Design review of a nanobody against a Bacillota amidohydrolase

The target was an amidohydrolase from Bacillota, or possibly one domain of it: MVVYTNADFISLNEENLTYSVLVEDKGKIAYIGYNTPLCYRDAKVVDLEGKAVLPAVNDLIPVDCKDAGCAVLAVGESADFAVLDKNILKDPTASVEAVYLKGRDTSKSRFPFFHI

The starting nanobody, numbered sequentially rather than by an antibody scheme, was: QVQLVESGGGLVQPGGSLRLSCAASGFTFSPIAEGWFRQDPGKEREFVAALIFNGRFTAYADSVKGRFTISRDNAKNTLYLQMNNPKPEDTAVYYCARLFLSIRGGRGYQELYWGQGTQVTVSS

Backbone model:
């Protein structure tokens, strides 16, 4: 169970809301909102350093993940997301810094599943 | 072979109007964002306007809000910048750009494509 904070979480939900906290549990999004609920106060915290988060995107190149039009940050969805160096809604030259699949950072680790 | 081609630049009087076009060809996928940037000689490239997530979001630099409008014609695969009430400080080379994000083998990739640029000169 991991709490991700200090980022713009661009949900791409129907309301186009941007949140500030995302909680992952067992590879799925357990919470997304503006403040960490008390029931997660003892969870590991990952500070995303003022960056931005998008749902995983796959419509540009065939990949094993969902189409970009289906990707959303919502409770119950897989914790598959990209971390950008800045908010793409303010600067479209944003770069991908990390990719998480089921809450695991796969872009910087040679063996992402080694910590089971 | 992918290509972005800007056109419609030129000389315009203050308070007039000009429309820039960016024709895209050879792309097999839709960009996550597409937009306009501008650059004066010796300066860094400056953001002007963008459509993001197929136009779900529209962003403008503060310096152009209310004067410039970005739009797209999907049938022609062409991006537009309508420049109303241009000012001498809008004089620059205008570039269109496309941003693609993808995931392959658990890694994120970014590709950013630029056009050749089109000169806009607003007479003083």
């Amino acid at each position: 169970m991991v709490v991700y904070t200090n980022a713009d979480f661009i949900s791409l939900n129907e309301e186009n809301l941007t949140y500030s906290v995302l909680v992952e549990d067992k590879g799925k999004i357990a919470y997304i909102g503006y403040n960490t609920p008390l029931c997660y106060r003892d969870a590991k915290v990952v500070d995303l350093e003022g960056k931005a988060v998008l749902p995983a995107v796959n419509d540009l190149i065939p990949v094993d993940c969902k189409d970009a039009g289906c990707a959303v940050l919502a409770v119950g969805e897989s914790a598959d997301f990209a971390v950008l160096d800045k908010n793409i809604l303010k600067d479209p030259t944003a770069s991908v810094e990390a990719v998480y699949l089921k809450g695991r950072d796969t872009s910087k680790s040679r063996f992402p599943f080694f910590h089971i | 072979q992918v290509q972005l081609v800007e056109s419609g630049g030129g000389l315009v009087q203050p308070g007039g109007s000009l429309r820039l076009s960016c024709a895209a060809s050879g792309f097999t996928f839709s960009p996550i964002a597409e937009g306009w940037f501008r650059q004066d000689p010796g300066k860094e490239r400056e953001f002007v306007a963008a459509l993001i997530f197929n136009g779900r979001f529209t962003a403008y630099a503060d310096s152009v809000k209310g004067r410039f409008t970005i739009s797209r014609d999907n049938a022609k695969n062409t991006l537009y910048l309508q420049m109303n009430n241009p000012k001498p400080e809008d004089t620059a080379v205008y570039y269109c750009a496309r941003l693609f994000l993808s995931i392959r083998g658990g890694r994120g990739y970014q590709e950013l494509y630029w056009g050749q640029g089109t000169q806009v000169t607003v007479s003083s």

Every structure and binding outcome described here was predicted by computation, and none was measured.

The first mutant changed the binder's A to S at position 59, S to I at position 102 and R to S at position 107. A59 in CDR2 had grazed target L89, while in CDR3, S102 had grazed target I61 and R107 target V99 and S107. Computed binding went down sharply. No reliable bound pose emerged, and such light contacts did not explain the loss. The starting design remained the reference, the best design so far.

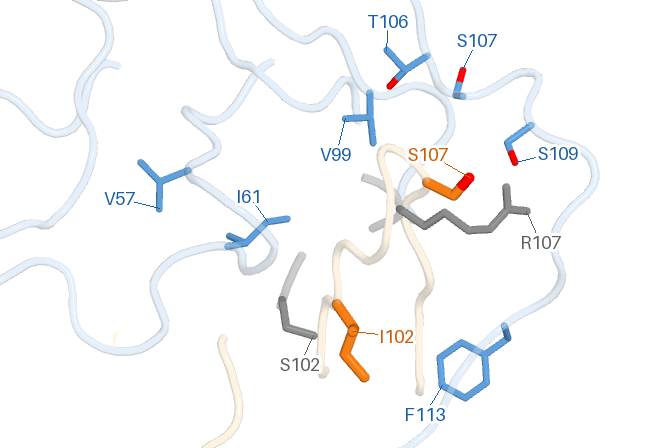
R to S at position 107 and S to I at position 102 with target I61, V99 and S107, old side chains in gray, new ones in orange and target residues in blue. In every panel, a dashed line is a polar contact in that particular model; the text goes by what most predictions agree on, which may be fewer bonds.

The second mutant combined A to V at position 50 and I to V at position 52 in CDR2 with Q to I at position 110 in CDR3. A50 had rested on target P92 and I52 on target I88 and L89, while Q110 had hydrogen-bonded to the backbone of target A94 and lain against S95. It scored far below the reference and could not be placed with confidence. An isoleucine side chain cannot make glutamine's hydrogen bond, though no single cause was isolated.

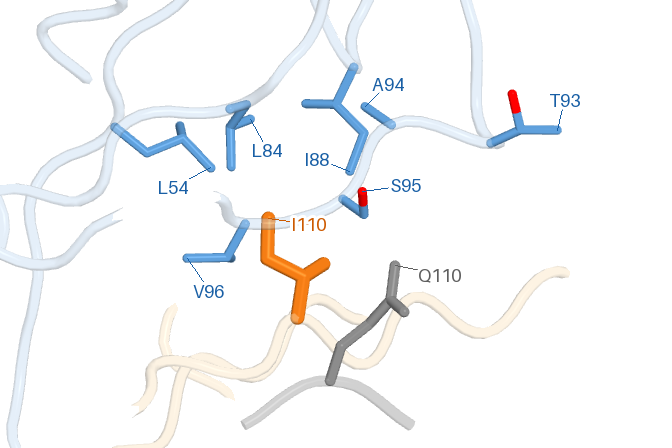
Q to I at position 110, with target T93, A94, S95 and V96.

Next came I to L at position 32 in CDR1, F to W at position 57 in CDR2 and R to W at position 104 in CDR3. I32 had touched target I88, F57 had covered target L12, N16 and L89, and R104 had lacked a steady partner. The set was predicted to destabilize the complex greatly. The pose became uncertain, perhaps because the bulky tryptophans were hard to accommodate.

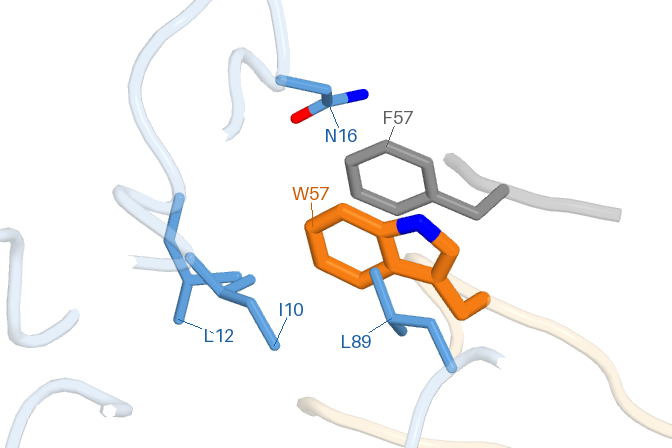
F to W at position 57, with target I10, L12, N16 and L89.

G to L at position 106 replaced a CDR3 glycine whose backbone had hydrogen-bonded to target T106. This alone sent computed binding far down, leaving no dependable pose. The loop may need a backbone shape that glycine adopts easily, or may lack room for a large side chain.

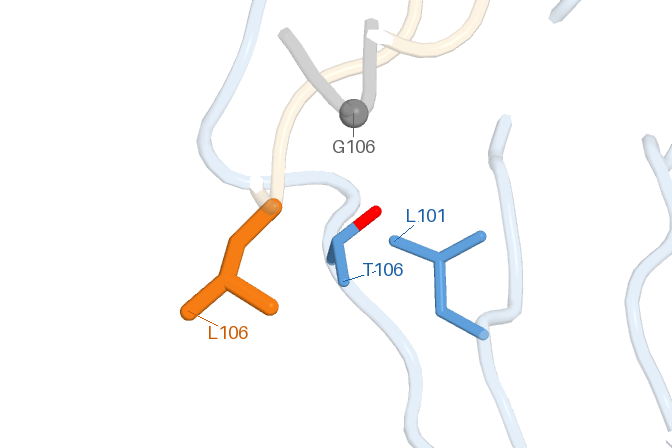
G to L at position 106, with target L101 and T106.

S to P at position 30 altered a CDR1 residue with no consistent target contact. Computed binding went up, and this mutant became the reference. P30 lay against target V63, so the gain probably came from added nonpolar contact, possibly helped by proline stiffening the loop.

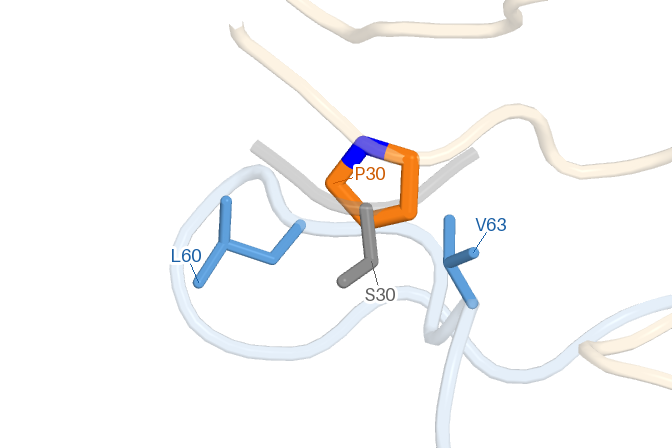
S to P at position 30, with target L60 and V63.

With P30 carried forward, I to F at position 103 enlarged a CDR3 residue that sat against target D59, I61 and V99. The mutant scored below the reference. F103 reached target A56, I61, A82 and V99 and formed a backbone-to-backbone hydrogen bond with D59, but binder Q110 and L112 lost their contacts with target T93. The ring apparently fitted at a cost to the rest of the loop.

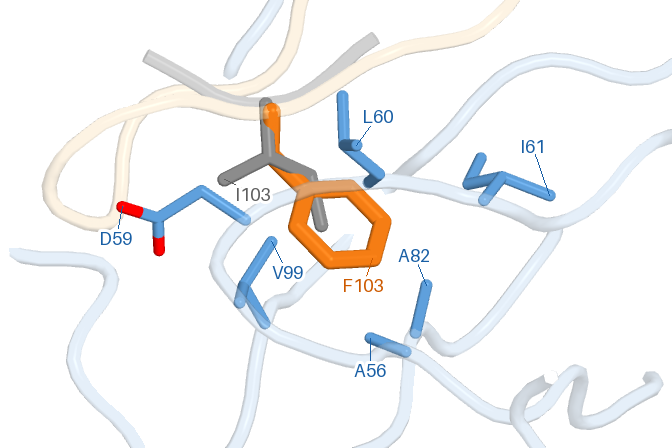
I to F at position 103, with target A56, D59, I61, A82 and V99.

I to P at position 52 replaced a side chain lying on target I88 and L89. It was predicted to destabilize the complex severely, and no convincing pose remained. Proline restricts the backbone and lacks an amide hydrogen, so it may have distorted CDR2.

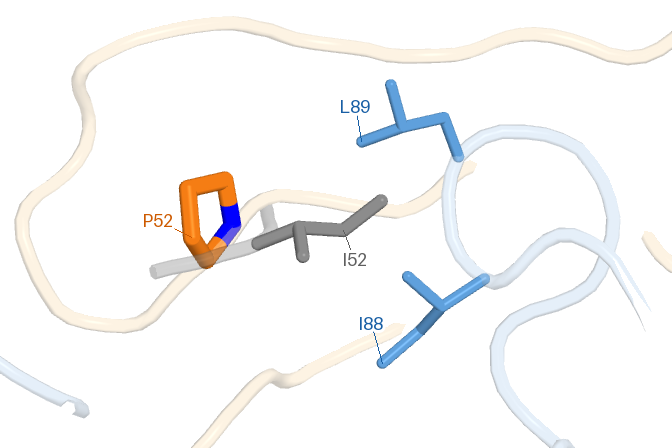
I to P at position 52, overlaid on the earlier pose, with target I88 and L89.

Another mutant joined A to L at position 50, L to I at position 101 in CDR3 and Q to V at position 110. A50 had met target P92, L101 had met target V96, and Q110 had touched target S95 while hydrogen-bonding to the backbone of T93 and A94. Computed binding went down steeply, with no trustworthy pose. Like the second mutant, this one enlarged A50 and removed the Q110 amide, making both plausible but unproven causes.

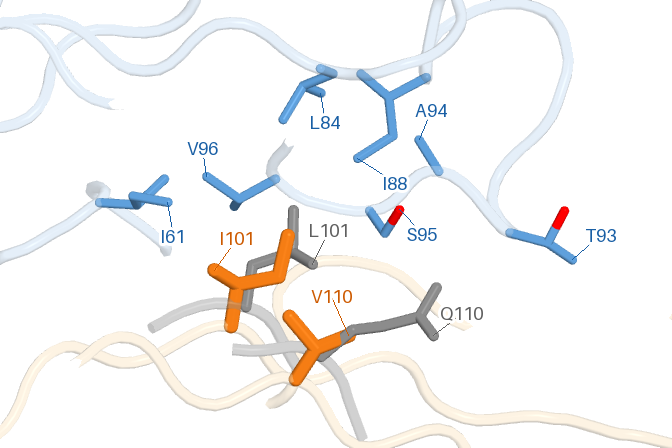
L to I at position 101 and Q to V at position 110, overlaid on the earlier pose, with target T93, A94, S95 and V96.

I to L at position 52, F to M at position 57 and L to K at position 99 were tried together. I52 had contacted target I88 and L89, F57 target L12, N16 and L89, and L99 in CDR3 target I88 and P92. The result scored below the reference. L52 kept both partners, M57 lost target L12, and K99 traded its packing for a hydrogen bond to the backbone of target A94. Binder Q110 shifted its hydrogen bonding from target T93 and A94 to V96. The new polar contacts probably failed to repay the lost packing.

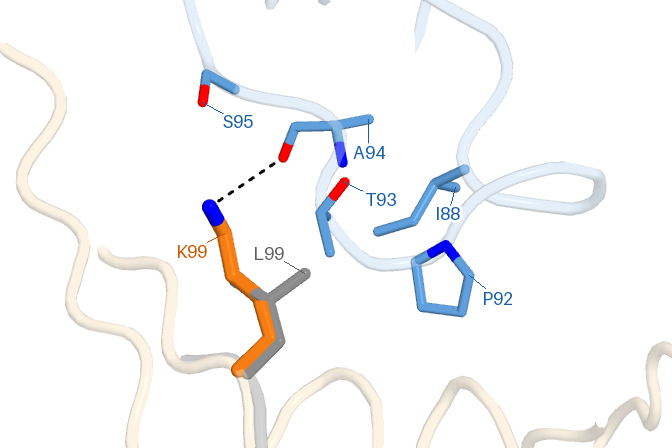
L to K at position 99, with target I88, P92, T93 and A94.

The tenth mutant carried P to Y at position 31, I to M at position 32 and L to F at position 101. P31 in CDR1 had brushed target V63, while I32 had rested on target I88 and L101 on target V96. Computed binding went down. Y31 still only brushed target V63, M32 added target I61, and F101 spread over target L54, I61, L84, I88 and V96. However, binder F37 lost target P92, N54 lost its hydrogen bond to target D64, and R56 lost packing with target N16. The added bulk may have shifted the binder's seating.

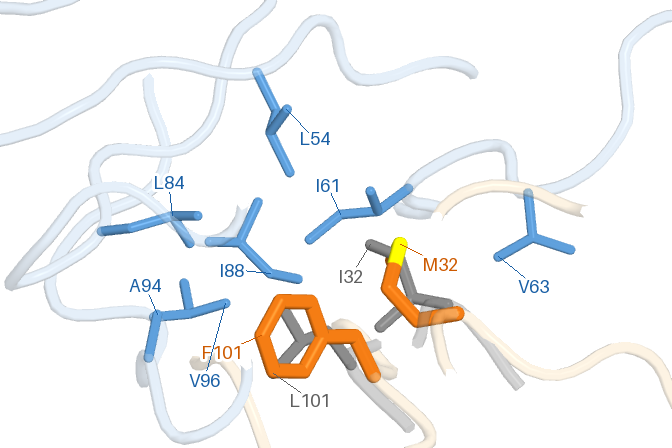
L to F at position 101 and I to M at position 32, with target L54, I61, L84, I88 and V96.

I to V at position 52 was then combined with R to L at position 56 and G to W at position 106. I52 had lain on target I88 and L89, and the G106 backbone had bonded to target T106. R56 in CDR2 had hydrogen-bonded to target N16 and the backbone of L12 and N13, also touching C65. This mutant scored far below the reference and had no reliable pose. Losing arginine's hydrogen bonds could have contributed, as could replacing G106, which had already been costly alone.

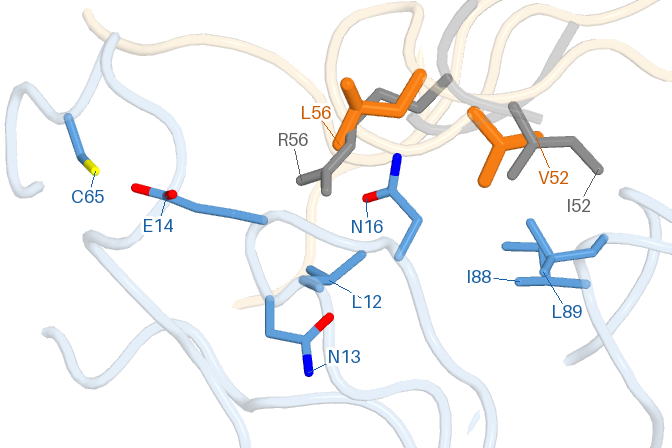
R to L at position 56 and I to V at position 52, with target L12, N13, N16, I88 and L89.

P to L at position 31 changed only the proline that brushed target V63. It was predicted to destabilize the complex. L31 made the same faint contact, while binder I32 moved from target I88 to V63. Since both replacements of P31 appeared in poorer mutants, this proline probably helped shape CDR1.

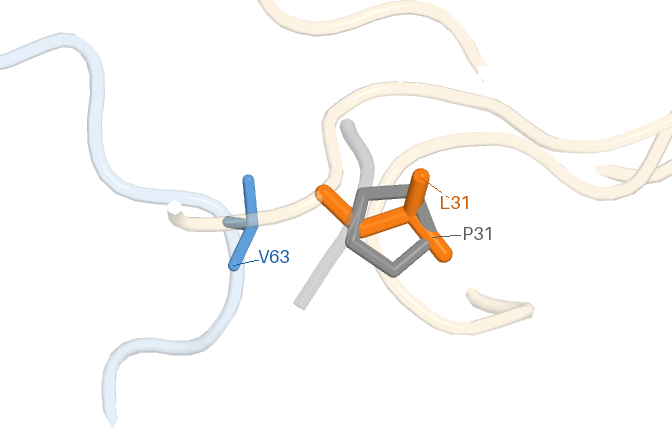
P to L at position 31, with target V63.

G to V at position 105 added a side chain where CDR3 skimmed target D59. Computed binding went down by a large margin. V105 still only skimmed that residue, so the contacts offered no explanation, although branched valine may have strained the loop.

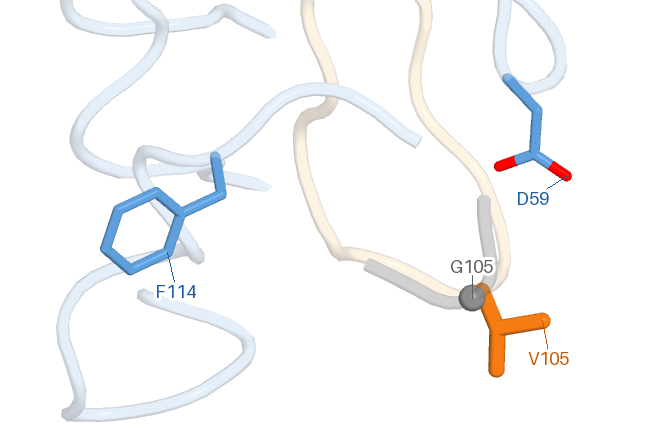
G to V at position 105, with target D59 and F114.

A to Q at position 50, L to F at position 101 and I to V at position 103 followed. A50 had sat on target P92, L101 on target V96, and I103 on target D59, I61 and V99. Together they were predicted to destabilize the complex strongly. Without a credible pose the effects could not be separated, but a larger residue at position 50 had again accompanied a large loss.

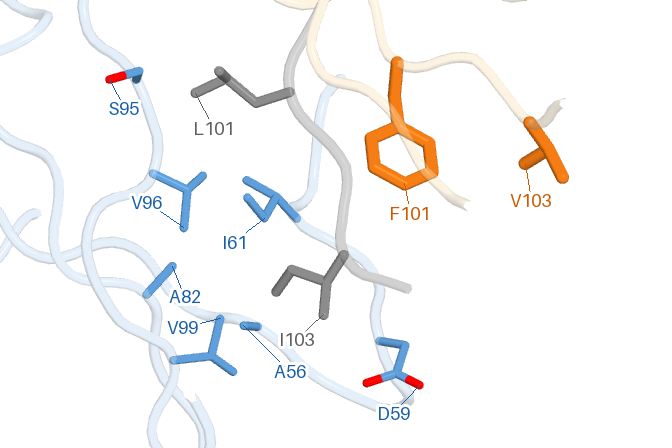
L to F at position 101 and I to V at position 103, overlaid on the earlier pose, with target D59, I61, V96 and V99.

F to L at position 53 replaced a CDR2 ring nestled among target L12, L54, I88 and L89. The mutant scored below the reference. L53 made only glancing contact with target L12, L54, P62 and V63, and binder L99 lost target I88, although L101 gained target I61. Leucine was probably too small to span this hydrophobic patch.

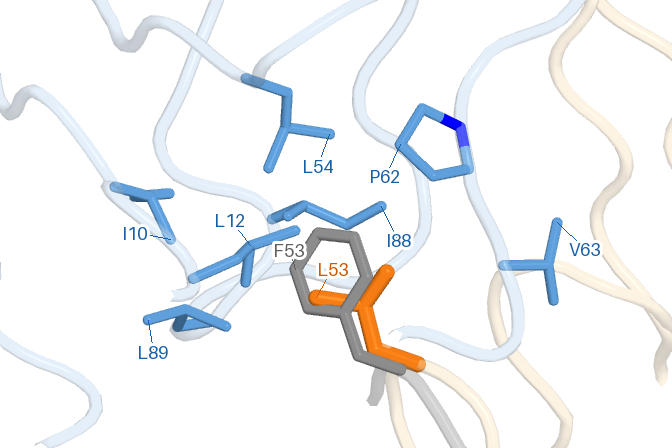
F to L at position 53, with target L12, L54, P62, V63, I88 and L89.

Within CDR3, L to S at position 101 was combined with G to E at position 105 and Y to L at position 109. L101 had leaned on target V96, G105 had skimmed target D59, and Y109 had held no lasting contact. Computed binding went far down, and the pose was unresolved. Lost hydrophobic packing, the loss of glycine's flexibility or a negative charge near target D59 could each have played a part.

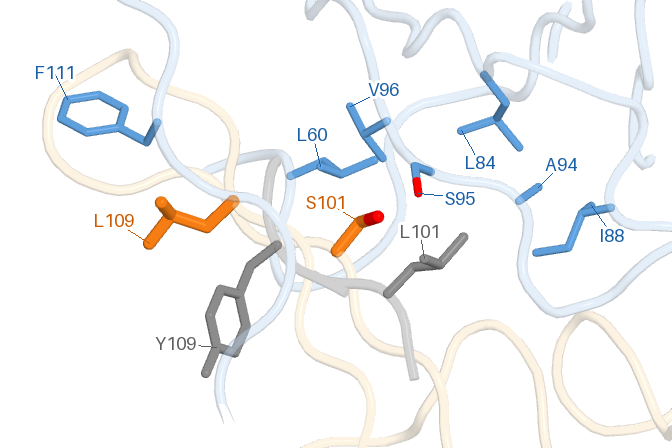
L to S at position 101 and Y to L at position 109, with target L84, I88, V96 and F111.

The next mutant brought together I to V at position 52, L to I at position 99 and R to Q at position 107. I52 had contacted target I88 and L89, L99 had contacted target I88 and P92, and R107 had grazed target V99. It scored far above the reference and replaced it, carrying all three changes forward. V52 kept both partners, I99 settled on target P92 and T93, and Q107 had no stable contact. Binder I32 gained target V63, while L112 lost target T93. The reshaped nonpolar side chains may have seated better, but no change could be credited alone. The result also suggested that V52 had not driven the earlier losses in mutants containing it.

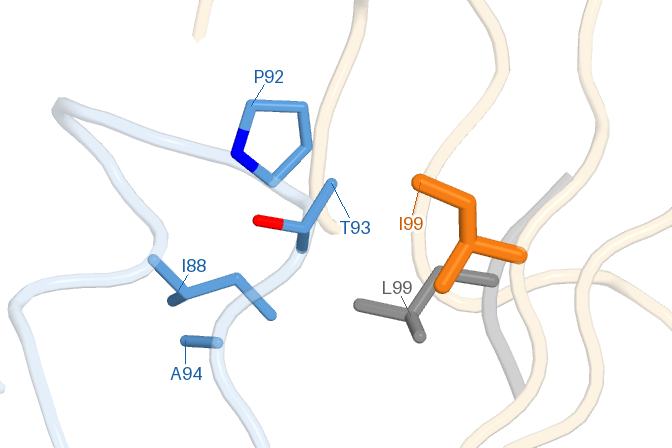
L to I at position 99, with target I88, P92, T93 and A94.

On that background came L to Q at position 101, I to K at position 103 and G to Y at position 106. L101 had rested on target I61 and I103 on target D59, I61 and V99, while G106 had lightly touched target D59, V99 and T106. The combination was predicted to destabilize the complex greatly. Q101 kept target I61 and Y106 found target P112, but K103 merely brushed target L60, and binder N54 lost its hydrogen bond and packing with target D64. Polar side chains probably suited this largely nonpolar surface poorly, and replacing G106 may have added to the loss.

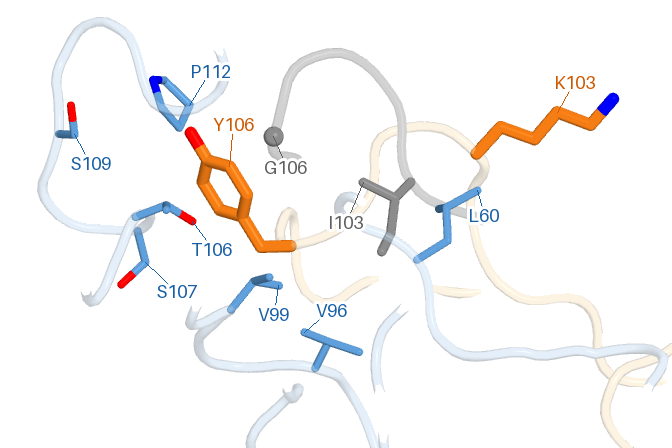
G to Y at position 106 and I to K at position 103, with the earlier binder overlaid on the new pose, beside target L60, V99, T106 and P112.

The best design overall scored far above the start and had a confidently predicted interface. It carried S to P at position 30, I to V at position 52, L to I at position 99 and R to Q at position 107.

Its sequence was: QVQLVESGGGLVQPGGSLRLSCAASGFTFPPIAEGWFRQDPGKEREFVAALVFNGRFTAYADSVKGRFTISRDNAKNTLYLQMNNPKPEDTAVYYCARIFLSIRGGQGYQELYWGQGTQVTVSS

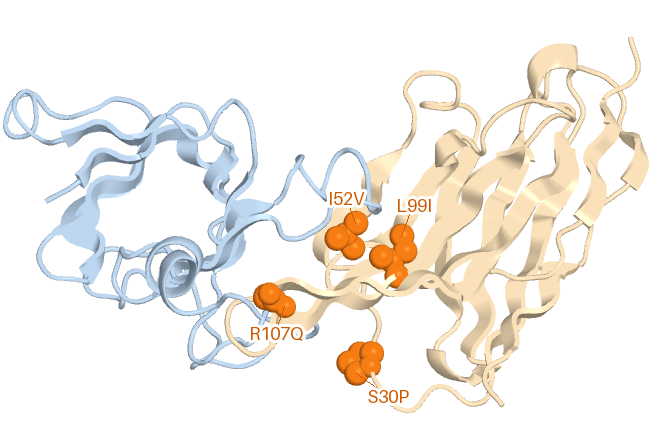
The whole final complex, with the target in pale blue, the binder in pale orange and side chains that differ from the start as orange spheres.

The predictions favored closely fitted nonpolar side chains along the target loop bearing I88, L89, P92 and T93. The binder supplied these through I32, a small A50, branched V52 and I99, and the framework rings F37 and F47. Aromatic F53 and F57 linked that loop to target L12, aliphatic L101 and I103 covered target I61, with I103 also reaching V99, and P30 added contact with target V63. Around this core, the favored design kept hydrogen-bonding side chains: N54 for target D64, R56 for target L12, N13 and N16, and Q110 for the backbone of target T93 and A94.

Single changes in the binder argued for proline at position 30 but not 52, and for keeping P31, F53, I103, G105 and G106. Less certainly, combined changes argued against enlarging A50, placing polar residues at positions 99, 101 or 103, and making R56 or Q110 nonpolar. Overall, the predictions favored modest adjustments of shape over bulky residues that gained contacts in one place while losing them in another.